# Reading an antibody interface with a TonB-like protein

The starting design is an antibody Fv, paired heavy and light variable domains, with no reliably predicted placement on its target, a TonB-like protein from Rhodospirillaceae.

Target: MDTNQQGTVLVRALVGTDGRPRDVRIWETSGFRLLDTAAEAAVRGWTFEPAYWNGRHTEAWVQVPVHFVLR

Starting design: VH: QVQLLESGGKLVKPGGSLRLSCAASGFTFSDYSMIWIRQAPGKGLEWISYIFGYSDDAIYADSLMGRFTISRDNAKNSLYLQMNSLRTEDTAVYYCARDTFRFGPGAADLEFDDHWGQGTLVTVSS VL: DIVMTQSPLSLPVTPGEPASISCRSSQSLLTILGYNLLEWYLQKPGQSPQLLIYLASNRASGVPDRFSGSGSGTDFTLKISRVEAEDAGVYYCMQNLNYKDTFGGGTKVEIK

Here is the predicted structure of the unmutated complex.
Amino acid sequence: MDTNQQGTVLVRALVGTDGRPRDVRIWETSGFRLLDTAAEAAVRGWTFEPAYWNGRHTEAWVQVPVHFVLR
Amino acid sequence: QVQLLESGGKLVKPGGSLRLSCAASGFTFSDYSMIWIRQAPGKGLEWISYIFGYSDDAIYADSLMGRFTISRDNAKNSLYLQMNSLRTEDTAVYYCARDTFRFGPGAADLEFDDHWGQGTLVTVSS
Amino acid sequence: DIVMTQSPLSLPVTPGEPASISCRSSQSLLTILGYNLLEWYLQKPGQSPQLLIYLASNRASGVPDRFSGSGSGTDFTLKISRVEAEDAGVYYCMQNLNYKDTFGGGTKVEIK
């Protein structure tokens, strides 16, 4: 029986000027609730390099693929 | 303390429409996905629809055939179910429930704590 | 849809005796993270359902330790080690693997 549970969650995060995500959204589901929830929680805990515009940090959306692979 | 209170259930004729509401309090509403479940009198539980915490994205039971629409207003801490083209088999107690999984800022672990409202009765009869 | 099949449909129990309820799913509920997405609910007469067990084997907050869940993949069991009068009601298993949740048909536990 094939569980078919490996997959990719596409997450988008609004990264603040301090490098912390301020808003995190599932952009494309893996189809599995636990994988999507785990990906969202992980991305919310990450720190990102803030975007630069005209020499200043600015808020920007980033897209983050989170891959789950069966071991 | 978490509270969910459904309202809007009443007697409706077949072919009619009805909008149910669910008022949420005691938690950060936008952090949670929300669910509608129904239970026909004397029958088991039937999942109806799921809505994500921060989007209009929703998933529906195939049996609804596009007749119901779930929505939310995070500013009002409210969940809604718009029911159209009602049929006698839609007669049930309708529950709103908070998803046991958490979507929200800062959570590193999954939360497994649910809450169901008390339900609101919808009766579809001639 | 994932079909959930419960047995027995009705379970009369003498207080103080053990009870066992079976739930089978039409496909595996085991995730690649190693968790089984299976929940058990109790609906007492006149009440909303309440969560007893999540991830197949973890008791929800406030649930007495006489309740235990076990199983993996497609076969799951809820056990009550010593049934009390307050345990009467209808028990449901539910899968939440893929956002389209489905419930078992229910097991009515009656106190003899």

Every structure and binding verdict here is computed, not measured. Numbering is sequential along each chain. Antibody residues are marked heavy or light; all others are the target's. Each mutant is made from, and compared with, the parent sequence, the best design so far.

## Mutant 1

Is heavy Pro105→Leu / light Gln27→Arg / light Ile32→Leu / light Tyr35→Trp a poorer binder than the parent sequence?

Result: Yes, it is predicted to be poorer. Neither design settles into a dependable pose, so contacts cannot explain why.

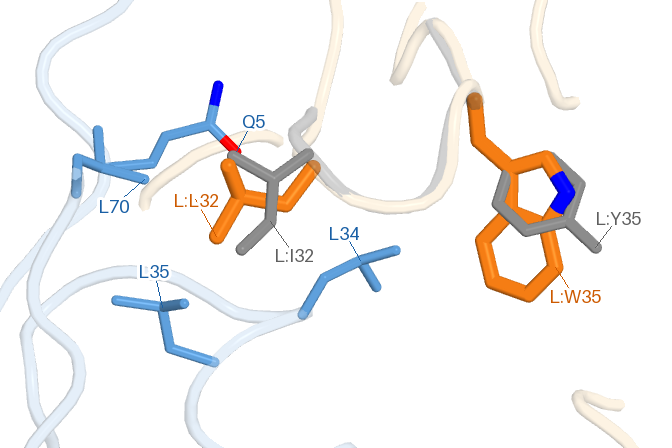
Light Ile32→Leu / light Tyr35→Trp near target Gln5, Leu34 and Leu35, with the old binder laid onto the new pose, old side chains gray, new ones orange and target residues blue. These views use one predicted model apiece and draw its polar contacts as dashes; the description keeps to bonds found in a majority of the models.

## Mutant 2

Does heavy Phe101→Met / light Leu97→Phe hold the target more firmly?

Result: No, about as firmly, by prediction. These hydrophobic replacements in CDR-H3 and CDR-L3 leave the placement uncertain and are not kept.

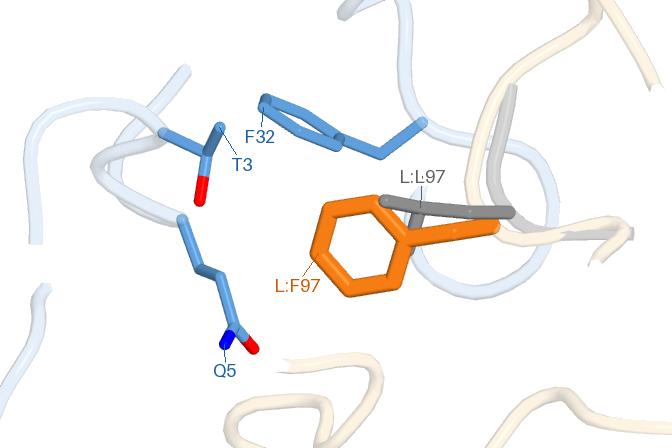
Light Leu97→Phe near target Thr3, Gln5 and Phe32.

## Mutant 3

Would skipping heavy Tyr54→Arg / heavy Asp57→Leu / heavy Phe101→Met / light Asn96→Ser mean missing a better binder?

Result: Yes, predicted binding is far better, and this becomes the parent sequence. A definite pose emerges. In CDR-H2, heavy Arg54 forms a salt bridge with Asp23 and a backbone hydrogen bond to Arg25, despite the like-charged Arg44 nearby. Heavy Leu57 rests on Ile26 in the same strand.

Heavy Met101 lies against helix residues Arg33 and Leu34, while light Ser96 only grazes Arg33. Matching charge and hydrophobicity along the strand plausibly helps, but no replacement is isolated.

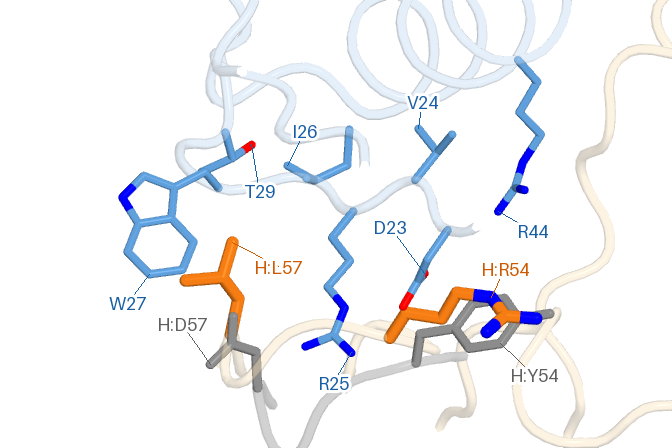
Heavy Tyr54→Arg / heavy Asp57→Leu near target Asp23, Arg25, Ile26 and Arg44.

## Mutant 4

Would light Thr31→Ile / light Asp101→Glu bind more weakly or more strongly?

Result: More weakly, the prediction says. Light 31 still touches Leu34, and light 101 still pairs with Arg33. However, heavy Tyr50 loses Arg33, and light Leu33 and light Tyr35 lose Leu34. The larger side chains may displace their neighbors.

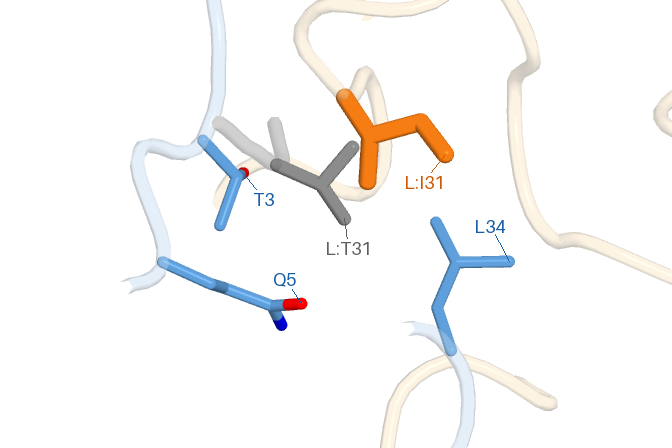
Light Thr31→Ile near target Thr3, Gln5 and Leu34.

## Mutant 5

Is heavy Tyr50→Glu / light Thr31→Ser a poorer binder?

Result: No, it is predicted to be better, and both replacements carry forward. Heavy 50 trades simple packing for a salt bridge with Arg33, a natural partner for a carboxylate. Light Ser31 withdraws to brush Leu34 and Gln5. Nearby, light Leu30 gains a backbone hydrogen bond to Gln5, light Ile32 reaches Val69, and light Leu37 meets Leu34.

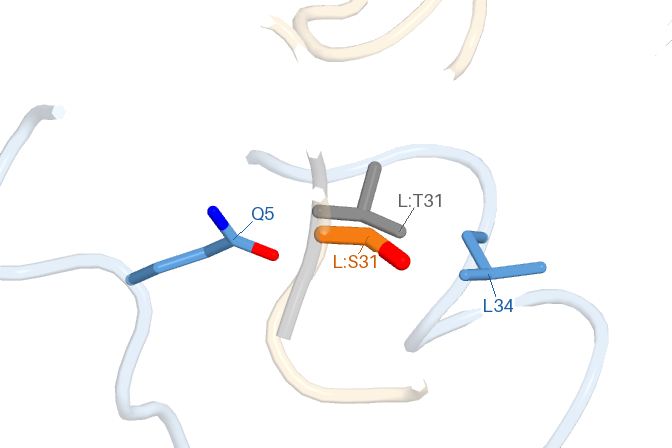
Light Thr31→Ser near target Gln5 and Leu34.

## Mutant 6

Does heavy Arg54→Tyr / heavy Ser55→Gly / light Ser31→Glu / light Asp101→Gly hold the target more firmly?

Result: No, far less firmly in the model. Heavy Tyr54 still leans on Arg25 but cannot form the Asp23 salt bridge. The glycines remove heavy Ser55's hydrogen bond to the Ile26 backbone and light Asp101's bridge to Arg33, while light Glu31 brings a charge against hydrophobic Leu34. Any of these could contribute.

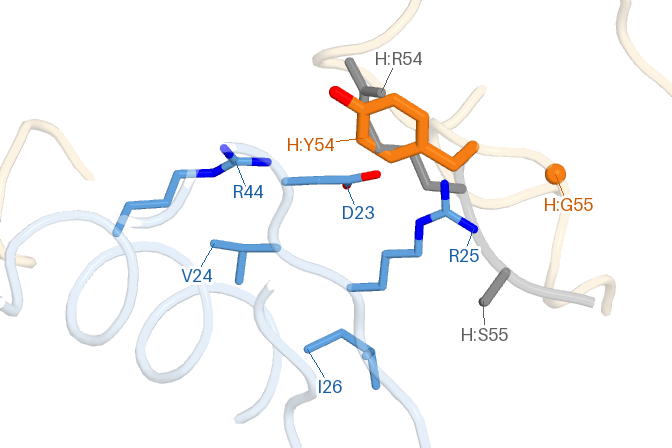
Heavy Arg54→Tyr / heavy Ser55→Gly near target Asp23, Arg25 and Ile26.

## Mutant 7

Would skipping heavy Arg54→Tyr / light Leu33→Phe mean missing a better binder?

Result: No, predicted binding declines. Heavy Tyr54 touches Asp23 and Arg25 without arginine's polar bonds. Light Phe33 keeps Leu34 and exchanges Leu35 for Ala38 and Phe68, while light Ile32 loses Val69 and Leu70. The ring's new contacts apparently fail to offset the losses.

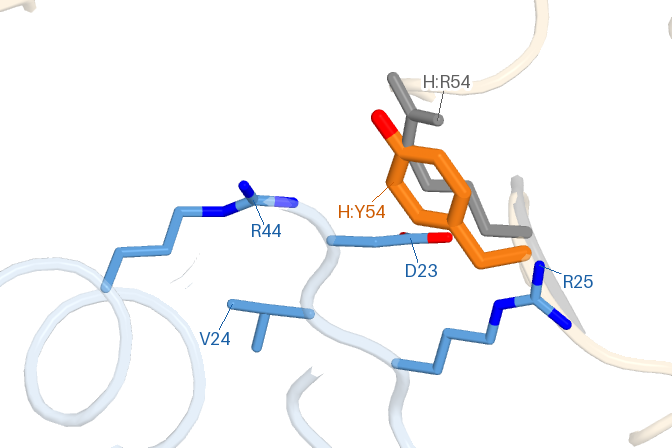
Heavy Arg54→Tyr near target Asp23, Arg25 and Arg44.

## Mutant 8

Would heavy Gly53→Ala / light Asn98→Gln bind more weakly or more strongly?

Result: More strongly, by prediction, making this the parent sequence. Heavy 53 has no lasting target contact either way, and light 98 stays against Phe32. Light Tyr99 gains a backbone-to-backbone hydrogen bond with Gly31, but other contacts vanish, including heavy Ser55's bond to Ile26. The contacts do not clearly explain the gain.

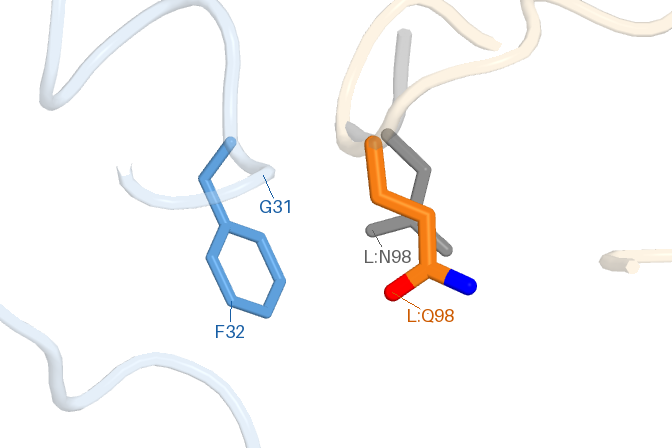
Light Asn98→Gln near target Gly31 and Phe32.

## Mutant 9

Is heavy Leu57→Val / light Leu33→Ile a poorer binder?

Result: Yes, it is predicted to be far poorer. The shorter heavy Val57 meets Trp27 instead of Ile26. Light Ile33 retains Leu34 and Leu35, but light Tyr99 loses a hydrogen bond to Asp36. Both replacements remain hydrophobic, suggesting that shape matters too.

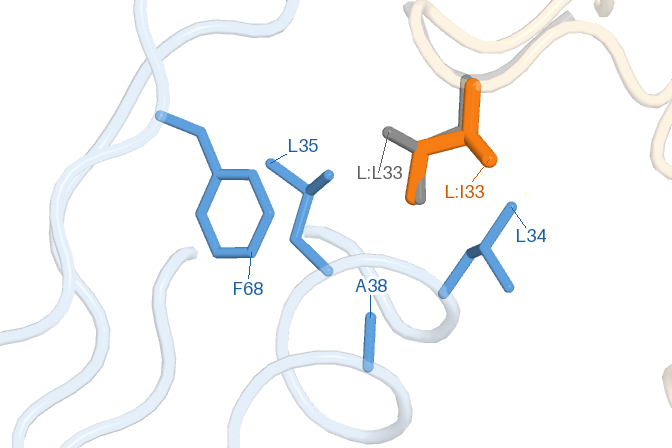
Light Leu33→Ile near target Leu34, Leu35, Ala38 and Phe68.

## Mutant 10

Does heavy Phe103→Ser / light Gln98→Leu hold the target more firmly?

Result: No, the modelled hold is much weaker. Heavy Phe103, in CDR-H3, covers Leu34, Thr37, Ala38 and Ala41 along the helix; serine reaches only Ala41. Light 98 keeps Phe32, so uncovering this largely nonpolar face is the likelier cause.

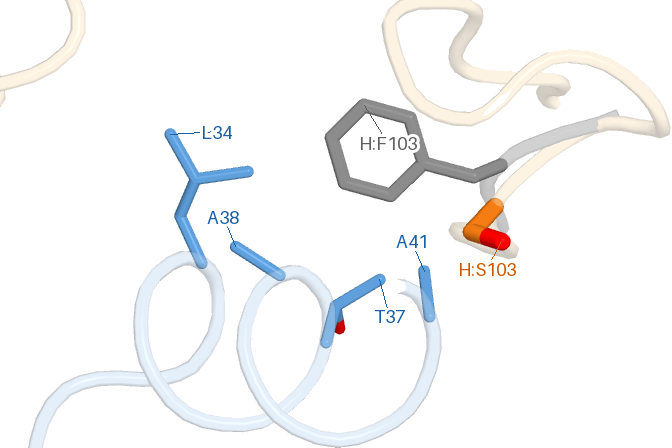
Heavy Phe103→Ser near target Leu34, Thr37, Ala38 and Ala41.

## Mutant 11

Would skipping heavy Thr100→Ser / light Leu97→Phe mean missing a better binder?

Result: Yes, predicted binding improves, and both replacements join the parent sequence. Heavy 100 makes no stable target contact before or after. Light Phe97 keeps Gln5 and Phe32 but loses a backbone bond with Arg33. Light Leu30's hydrogen bond moves from Gln5 to Thr3, and light Leu37 regains Leu34. The ring may fit this loop surface better, although it brought no evident benefit in mutant 2, which lacked a settled pose.

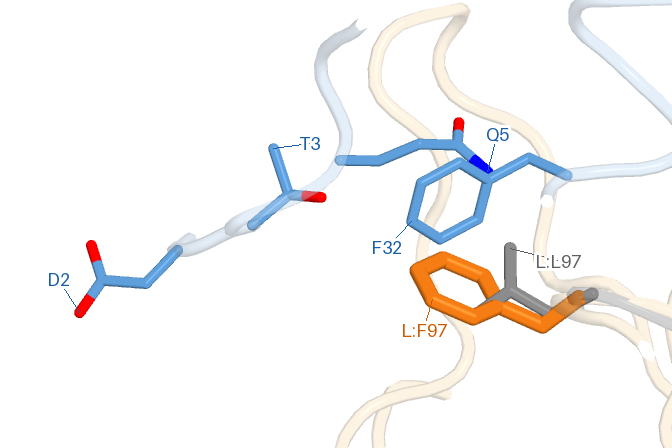
Light Leu97→Phe near target Thr3, Gln5 and Phe32.

## Mutant 12

Would heavy Leu57→Asp / light Ile32→Val / light Phe97→Leu / light Tyr99→Phe bind more weakly or more strongly?

Result: Far more weakly, the model suggests, and no trustworthy pose remains. These positions previously met Ile26 in the strand and Gln5, Gly31, Phe32, Val69 and Leu70 in the loops. With so much disturbed, no single cause can be assigned.

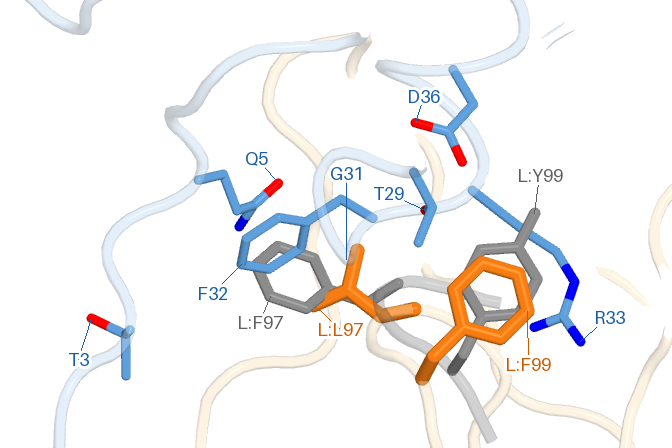
Light Tyr99→Phe / light Phe97→Leu near target Gln5, Gly31, Phe32 and Arg33.

## Mutant 13

Is light Ser31→Ala / light Tyr99→Ala a poorer binder?

Result: Yes, poorer by prediction. Light 31 remains peripheral. Light Ala99 keeps the backbone bond with Gly31 and adds one to Arg33, but loses tyrosine's packing against Phe32 and Arg33. CDR-L1 contacts also rearrange. Backbone bonds seem an incomplete substitute for the ring.

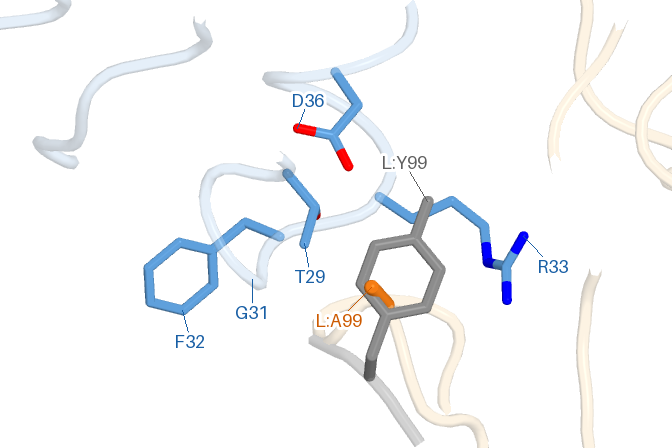
Light Tyr99→Ala near target Gly31, Phe32 and Arg33.

## Mutant 14

Does heavy Leu57→Gln / heavy Gly106→Gln hold the target more firmly?

Result: No, predicted binding is far weaker. Polar heavy Gln57 leaves Ile26 for Trp27, as valine did, and heavy 106 loses its faint touch on Ala41. The repeated loss of Ile26 points toward heavy 57, though the CDR-H3 glycine may also matter.

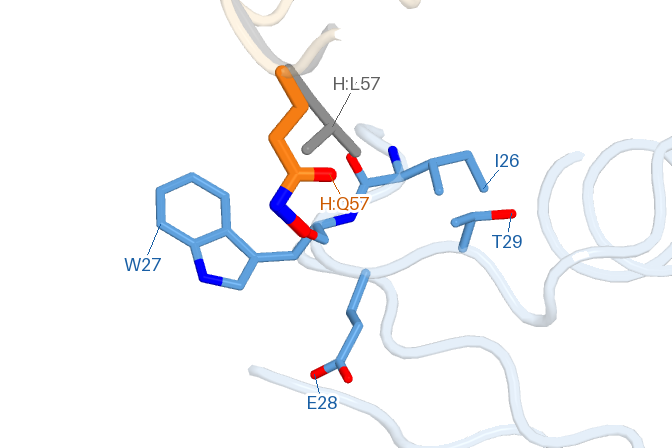
Heavy Leu57→Gln near target Ile26 and Trp27.

## Mutant 15

Would skipping heavy Leu57→Asp / light Phe97→Leu mean missing a better binder?

Result: No, predicted binding falls sharply. Heavy Asp57, whose charge is ill suited to Ile26, merely skims Trp27. Light Leu97 keeps Phe32 but loses Gln5, while light Leu30 releases Thr3 and light Leu37 releases Leu34. Both chains appear to lose support.

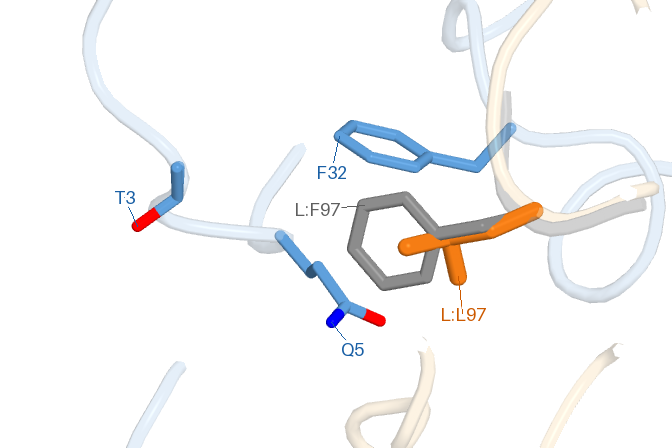
Light Phe97→Leu near target Thr3, Gln5 and Phe32.

## Mutant 16

Would heavy Arg54→Tyr / light Ser31→Thr bind more weakly or more strongly?

Result: Much more weakly, by prediction. Heavy Tyr54 forfeits the Asp23 bridge and scarcely reaches Val24 and Arg25. Light Thr31 settles against Leu34. Despite new hydrogen bonds elsewhere, heavy Leu57 slips from Ile26 to Glu28, and heavy Phe103 loses Leu34 and Ala38. Arginine may help position the whole heavy chain.

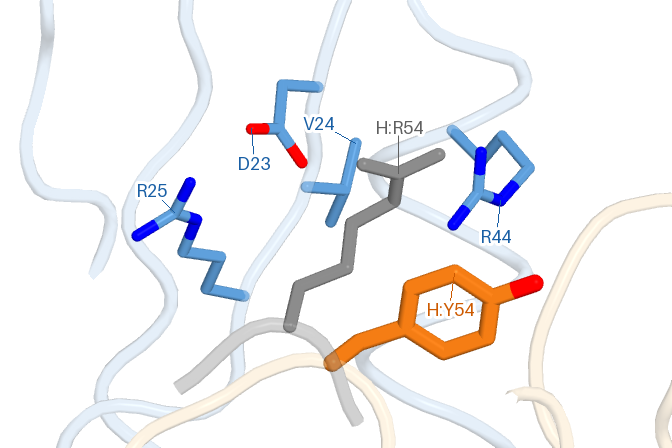
Heavy Arg54→Tyr near target Asp23, Val24 and Arg25.

## Mutant 17

Is heavy Glu50→Tyr / light Phe97→Leu a poorer binder?

Result: Yes, it is predicted to be poorer. Heavy 50's salt bridge with Arg33 becomes a glancing contact. Light Leu97 keeps Gln5 and Phe32 and recovers its backbone bond with Arg33, but light Leu30 again loses Thr3. Mutant 15 shares light Leu97 and falls further, suggesting that heavy Leu57→Asp costs more than heavy Glu50→Tyr.

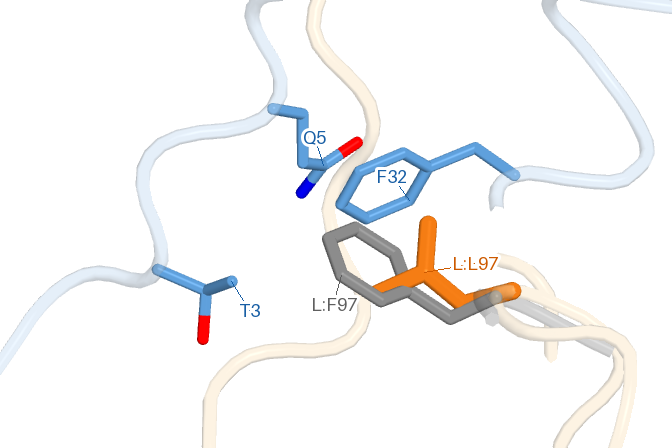
Light Phe97→Leu near target Thr3, Gln5 and Phe32.

## The resulting design

Mutant 11 is the best overall, with a confidently modelled interface and far better predicted binding than the start. It accumulates the replacements of mutants 3, 5, 8 and 11.

Final sequence: VH: QVQLLESGGKLVKPGGSLRLSCAASGFTFSDYSMIWIRQAPGKGLEWISEIFARSDLAIYADSLMGRFTISRDNAKNSLYLQMNSLRTEDTAVYYCARDSMRFGPGAADLEFDDHWGQGTLVTVSS VL: DIVMTQSPLSLPVTPGEPASISCRSSQSLLSILGYNLLEWYLQKPGQSPQLLIYLASNRASGVPDRFSGSGSGTDFTLKISRVEAEDAGVYYCMQSFQYKDTFGGGTKVEIK

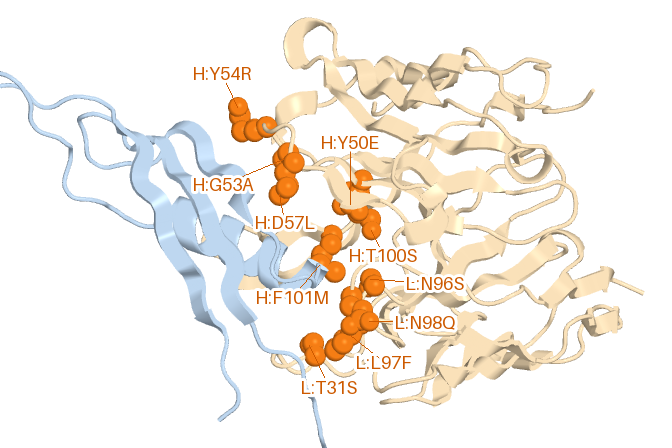
The whole final complex, with the target pale blue, the binder pale orange and side chains that differ from the start as orange spheres.

## What this target wants

The predictions favor complementary charges: arginine at heavy 54 for Asp23, and acidic side chains around Arg33, supplied by heavy Glu50, heavy Asp99 and light Asp101.

They also favor well-fitted hydrophobic groups. Heavy Leu57 and heavy Phe52 cover Ile26. Heavy Phe103 and heavy Met101 lie along the helix, where heavy Leu110, light Leu33 and light Leu37 also gather around Leu34. Aromatic light Phe97 and light Tyr99 meet Phe32 alongside light Gln98, while light Ile32 reaches Gln5, Val69 and Leu70. A small serine suits light 31.

Because replacements always come in groups, individual roles remain inferences. With that caution, the predictions argue against tyrosine at heavy 50 or 54, shorter or polar side chains at heavy 57, larger ones at light 31, and stripping the rings from heavy 103, light 97 or light 99.